A lone tyrosine sits in the middle of our binding site, on a mostly helical surface crowded with glutamates and aspartates. It belongs to a magnesium transporter MgtE intracellular domain-containing protein, of which we may be seeing just one domain, and our binder is a nanobody. All the structures and binding outcomes here come from computation, and none has been measured.

Here is the target: MSGRYGNGSDPLAAISTSPEVLATLRLHLRTIEQSADTLQVHLASERAQGFVEALEVLKVLKPAELESLYLIMDDAAQARVTALLL

And here is the starting nanobody: QVQLVESGGGLVQAGDSLRLSCAASGRTSRIKTVAWFRQAPGKEREFVAAISEFDGRTYYADSVRGRFTISKDNAKNTVNLRMNSLKSEDTAIYYCAARFSRLRSGIPEPDSYAYWGQGTQVTVSS

In silico complex, binder last:
Amino acid sequence: MSGRYGNGSDPLAAISTSPEVLATLRLHLRTIEQSADTLQVHLASERAQGFVEALEVLKVLKPAELESLYLIMDDAAQARVTALLL
Amino acid sequence: QVQLVESGGGLVQAGDSLRLSCAASGRTSRIKTVAWFRQAPGKEREFVAAISEFDGRTYYADSVRGRFTISKDNAKNTVNLRMNSLKSEDTAIYYCAARFSRLRSGIPEPDSYAYWGQGTQVTVSS
Repeated sequence: MSGRYGNGSDPLAAISTSPEVLATLRLHLRTIEQSADTLQVHLASERAQGFVEALEVLKVLKPAELESLYLIMDDAAQARVTALLL
Repeated sequence: QVQLVESGGGLVQAGDSLRLSCAASGRTSRIKTVAWFRQAPGKEREFVAAISEFDGRTYYADSVRGRFTISKDNAKNTVNLRMNSLKSEDTAIYYCAARFSRLRSGIPEPDSYAYWGQGTQVTVSS
């Protein structure tokens, strides 16, 4: 199976939450994806993970959704690092 | 996806030792915590022990501290629970569970773990 890009558009499609939380998650993803170097990727990834940790503490989402978000942010960071090395 | 498979359960006598193993497959590099839970008949699932994949710190429920040891075998990618001085009260289905979150490794709430094995039965006869 090819990567996530082969399955369409939105990695956040399965996350059910308020429009404001969803918009903030998307902003974090875009910031990671648009990082200019590996330091910026790391910083953006840490900020995104911090936001997800806040959602976890506040119990905004189910455990499975939170764990998926950690993976989504980390996958975006890994993909961007790979892209910067090409 | 992560898949977790427990093994090593069985029937033993009080005072015996037993070793459980939790084998992880799939995207295992993302796992930050592995924990063991157990569920006795008629009771809620309870926390037994956890190990941080990051720094190796271990956490134990008071009921098992000093008797049980959780450890990681990096070569086999397994998390093991060595159970010494078993008591009839240790009879339960034992479950392996995993988290990706870096927040607290010794979290006793089952709802904070996204991935679970199917469980292995441990029965301690007196």

Numbering is sequential along each chain, with no antibody scheme. That tyrosine is the target's Y70, and the nanobody's F100 and S101, in CDR3, lie against it. Nearby, binder R99 and R102 pair with target glutamates, while R27 and R30 in CDR1 reach the target's aspartates. In each round we mutate the best design so far, which I'll call the reference.

## Round 1: CDR2 and the end of CDR3

R57S/Y115F scores about level with the reference, which stays. Neither position holds the target steadily before or after. Binder S101 loses its backbone hydrogen bond to target E67, at no evident cost.

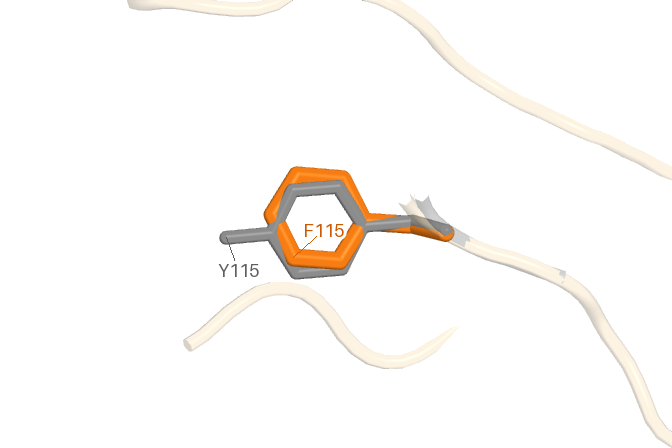
Y115F, with the old binder laid onto the new pose and no target residue near enough to draw; close-ups show old side chains in gray, new ones in orange and target residues in blue. These views use one predicted model apiece and draw its polar contacts as dashes; the discussion ignores those that don't recur across predictions.

## Round 2: Beside the tyrosine

E53L/S101G is predicted to boost binding and becomes the reference. The binder's position 53, in CDR2, makes no steady contact either way. Glycine gives up the serine's hydrogen bonds to target E56 and Y70 but keeps the backbone bond to E67, and binder K32 gains a salt bridge to target D74. Glycine may let the loop settle better, or shedding a negative charge may help near this acidic surface.

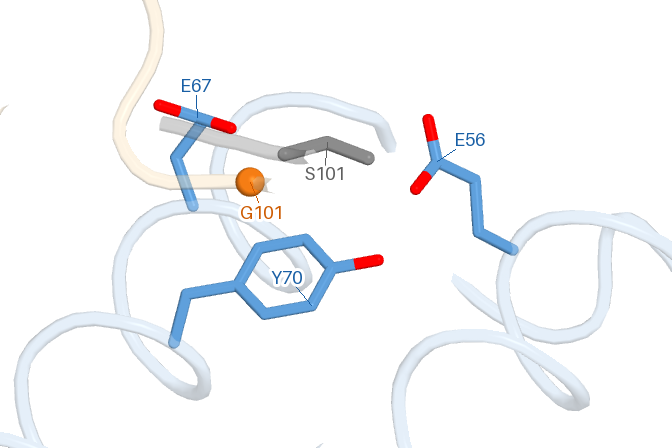
S101G beside target E56, E67 and Y70.

## Round 3: Late CDR3

D111Y/A114N brings a large predicted loss, with no dependable pose. In the reference, D111 grazes target P63 and A114 rests against target E67. Both replacements are bigger, so crowding is plausible.

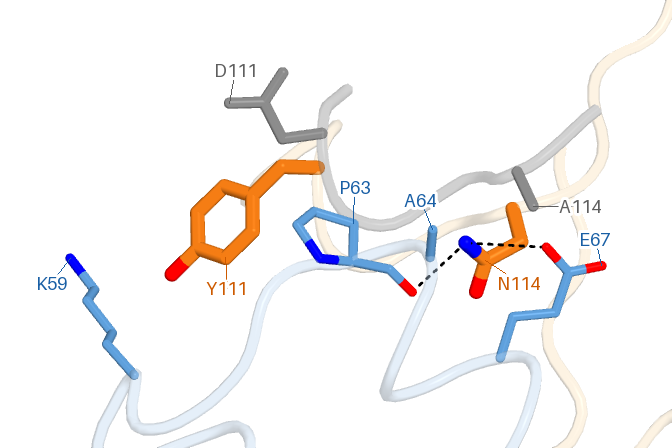
A114N and D111Y near target K59, P63, A64 and E67.

## Round 4: Three conservative swaps

R99K/F100Y/S112T scores far below the reference, and the binder cannot be placed with confidence. R99 had bridged target E56 and E67, F100 had leaned on E67 and L71, and S112 was marginal. Lysine keeps the charge but lacks arginine's broad hydrogen-bonding head, which might matter, though any of the three could be responsible.

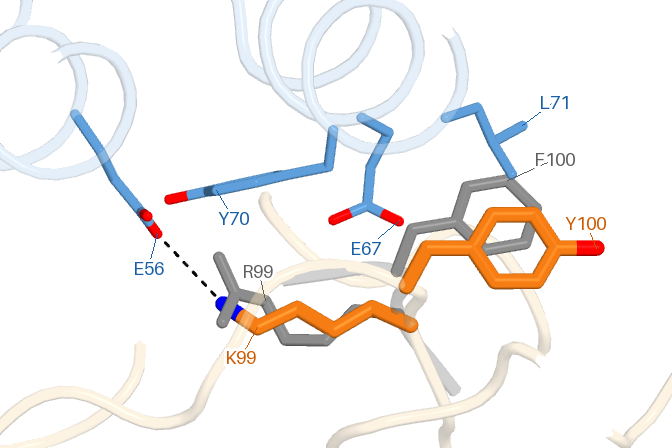
F100Y and R99K with target E56, E67, Y70 and L71.

## Round 5: Across two loops

With R30A/F100L/L103N, the modelled interaction gets weaker and the pose shifts. Alanine barely reaches target D74, where R30 had formed salt bridges to D74 and D75 and lain against L71 and Q78. L100 keeps the backbone bond to target E67, and N103 picks up contact with target E56. I suspect the missing arginine, even though binder R27 now reaches D74.

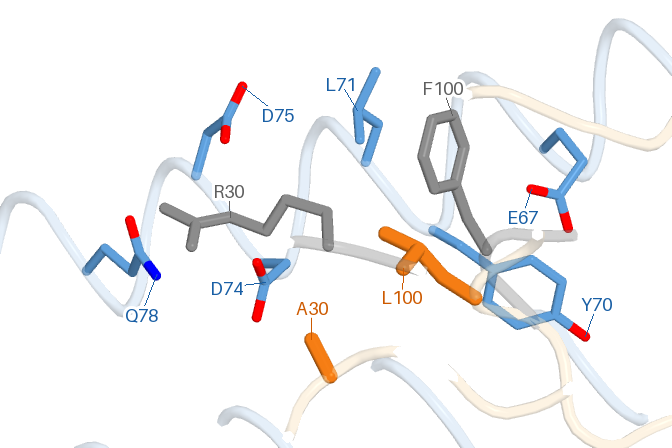
F100L and R30A with target E67, Y70, L71, D74, D75 and Q78.

## Round 6: Neighbours in CDR3

F100L/G101A is predicted to diminish binding sharply. L100 again sits on target Y70 and L71. A101 touches Y70 but loses glycine's backbone bond to E67, and the salt bridges from binder K32 to D74 and R99 to E67 disappear. Even a methyl group may be enough to reposition this loop.

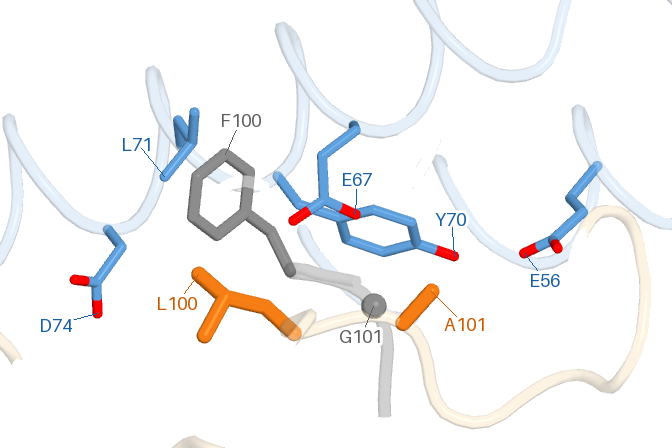
F100L and G101A with target E56, E67, Y70, L71 and D74.

## Round 7: Positions 101 and 112

For G101A/S112E we see a large predicted loss and no reliable pose. Alanine again replaces the glycine that bonds to target E67. Glutamate, meanwhile, puts negative charge where serine brushed target E56 and E67, so repulsion could contribute.

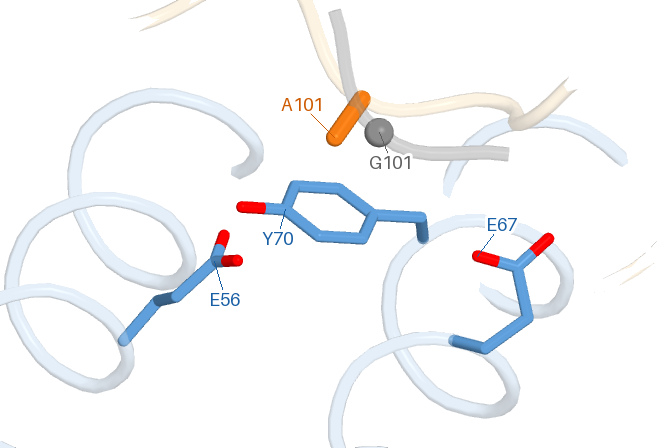
G101A beside target E56, E67 and Y70.

## Round 8: Charges in CDR1

R27Y/K32S scores far below the reference, and its placement is uncertain. R27 had paired with target D75, and K32 with D74. Neither replacement is charged, which probably leaves CDR1 with less hold on those aspartates.

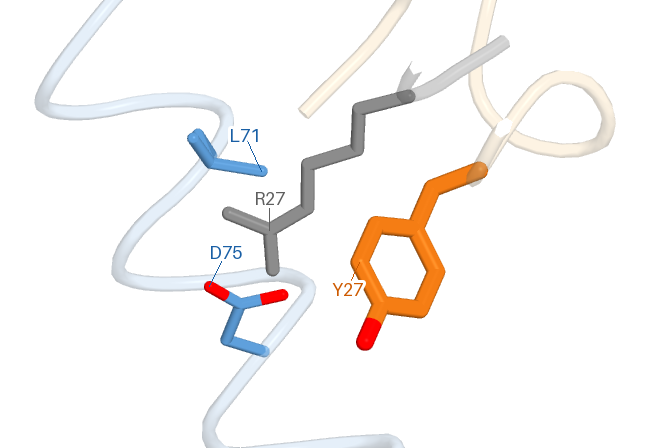
R27Y near target L71 and D75.

## Round 9: Along CDR3

G101S/R104S/S112D makes the modelled interaction much weaker. The restored S101 bonds to target E56 and Y70 again but lacks the backbone bond to E67. S104 loses arginine's salt bridge to E56 and its contact with target E53, while D112 hovers near E67. Removing a positive charge and adding a negative one seems a poor match for these glutamates.

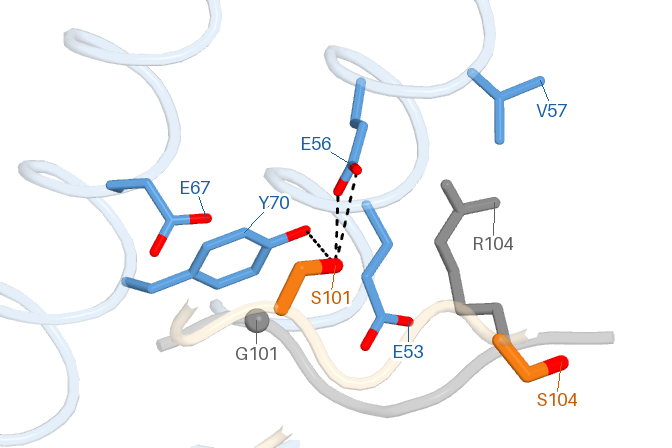
G101S and R104S with target E53, E56, V57, E67 and Y70.

## Round 10: Rearranging the aromatics

F100S/G106Y/Y115F gives a predicted gain, and we carry all three forward. S100 keeps both the backbone bond to target E67 and contact with L71, so the ring is dispensable here. F115 now also packs against L71, while Y106 has no steady partner. Binder R27 adds target D74 and Q78, and R30 bonds to L71's backbone, although the K32 bridge to D74 and the R99 bridge to E67 go. Y115F made no contact in round 1, so perhaps the smaller serine makes room for it.

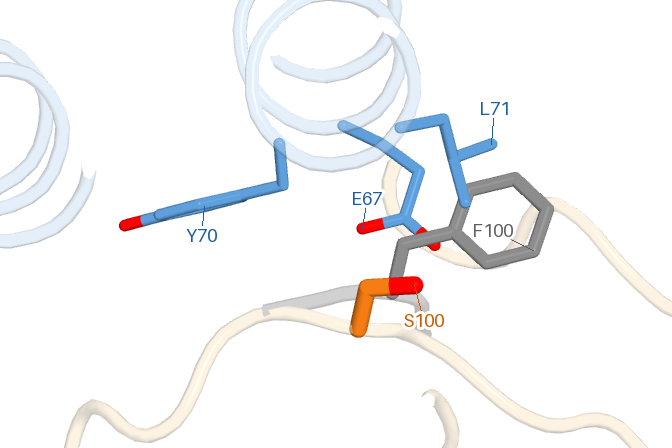
F100S beside target E67, Y70 and L71.

## Round 11: A lysine and a proline

R27K/A114P is predicted to diminish binding greatly. P114 still rests on target E67, but K27 holds none of arginine's partners, D74, D75 and Q78. The pose shifts, and binder R30 lets go of D74 as K32 picks it up. Charge alone may be insufficient at 27, or the proline may distort CDR3.

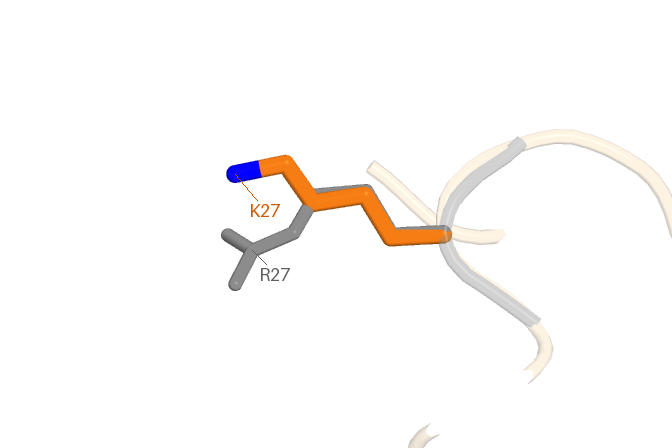
R27K, with the old binder laid onto the new pose and no target residue near enough to draw.

## Round 12: The edge of the site

D111F/S112T scores far below the reference. Both positions go from glancing to firm contact: F111 lies against target K59 and P63, and T112 hydrogen-bonds to target E56. But the pose moves, and binder R27 loses D74, D75 and Q78. The new contacts appear to come at CDR1's expense.

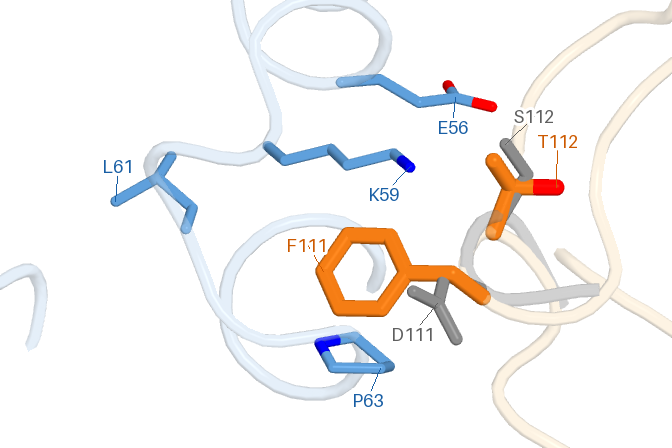
D111F and S112T with target E56, K59, L61 and P63, the old binder laid onto the new pose.

## Round 13: Opposite ends

With R27P/D111F, the predicted loss is large and no convincing pose emerges. Proline cannot form R27's salt bridges to target D74 and D75, and phenylalanine again adds bulk where D111 skimmed target P63 and A64. Either could explain it.

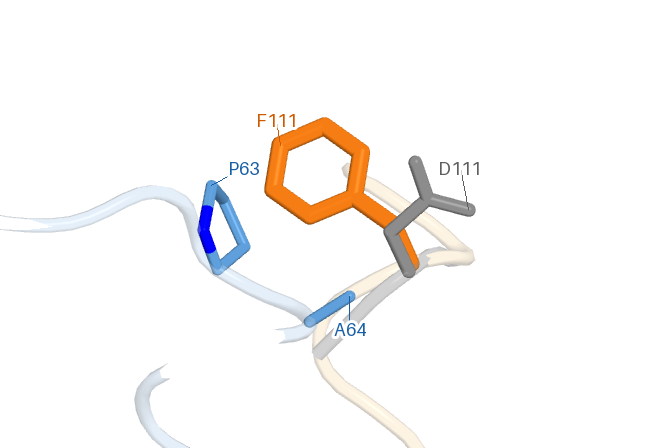
D111F near target P63 and A64, with the variant laid onto the earlier design's pose.

## Round 14: CDR2 and mid-CDR3

S52L/P108A strengthens the modelled interaction and gives us a new reference. Neither position touches the target steadily, before or after. Yet binder Y106 now packs against target P63 and L66, and S105 against E56, while R99 loses its bridge to E56. The effect looks indirect, perhaps because CDR3 settles differently without the proline.

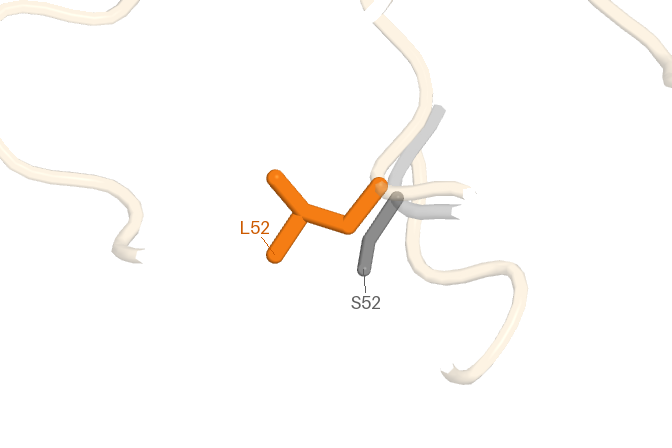
S52L, with no target residue near enough to draw.

## Round 15: Greasier side chains

R30L/R99Y/L103I scores far below the reference. L30 still touches target L71 and D74 but gives up the salt bridges to D74 and D75 and the bond to L71's backbone. Y99 gains a hydrogen bond to target E56, I103 packs as leucine did, and binder G101 loses its bond to E67. Packing, it seems, cannot replace these polar links.

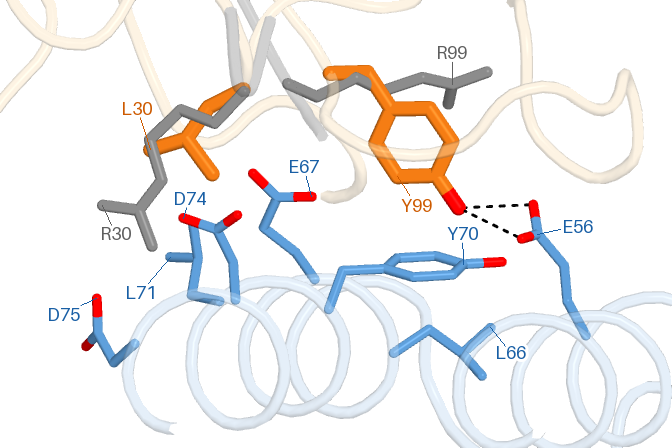
R30L and R99Y with target E56, L66, E67, Y70, L71, D74 and D75.

## Round 16: Neutral polar side chains

R30N/R102T/D111N brings a large predicted loss. N30 retains only contact with target L71. T102 offers a hydrogen bond to target E53 where arginine had bridged E46 and E53, and N111 stays peripheral. The vanished salt bridges are the likeliest cause.

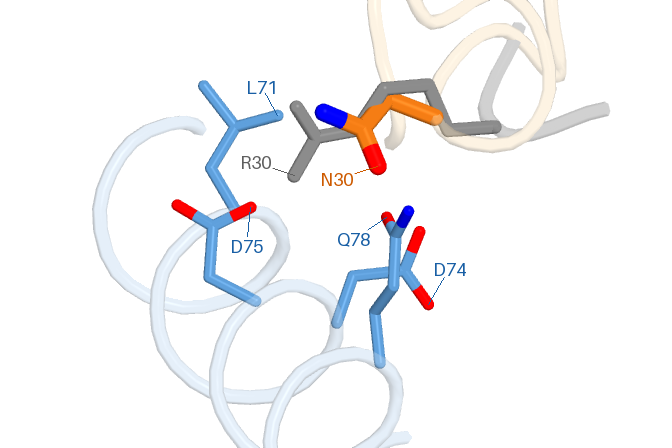
R30N with target L71, D74, D75 and Q78.

## What this target wants

The best design comes from round 14 and carries S52L/E53L/F100S/S101G/G106Y/P108A/Y115F. It scores far above the start, with a confidently predicted interface.

Here is its sequence: QVQLVESGGGLVQAGDSLRLSCAASGRTSRIKTVAWFRQAPGKEREFVAAILLFDGRTYYADSVRGRFTISKDNAKNTVNLRMNSLKSEDTAIYYCAARSGRLRSYIAEPDSYAFWGQGTQVTVSS

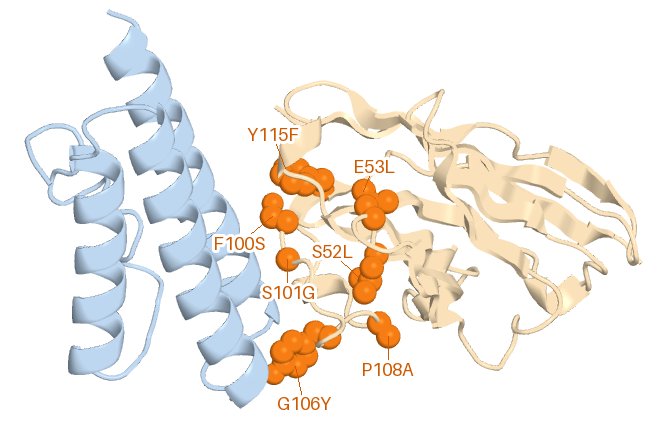
The whole final complex, with the target in pale blue, the binder in pale orange and side chains that differ from the start as orange spheres.

Mutations always came in groups, so single-position lessons are inferences. The predictions favor arginines on the acidic patches: binder R27 and R30 on target D74 and D75, and R102 on target E46 and E53. Between them, they favor a small S100 and G101, whose backbones bond to target E67. Packing completes the interface, with binder F115 on L71, Y106 on P63 and L66, L103 on E53 and E56, and A114 on E67. Hydrogen bonds to the target's Y70 appear dispensable.

On this evidence, avoid replacing those arginines, restoring a side chain at binder position 101, adding bulk at 111 or 114, or putting an acid at 112. And be wary of any new contact that pulls CDR1 off the target's aspartates.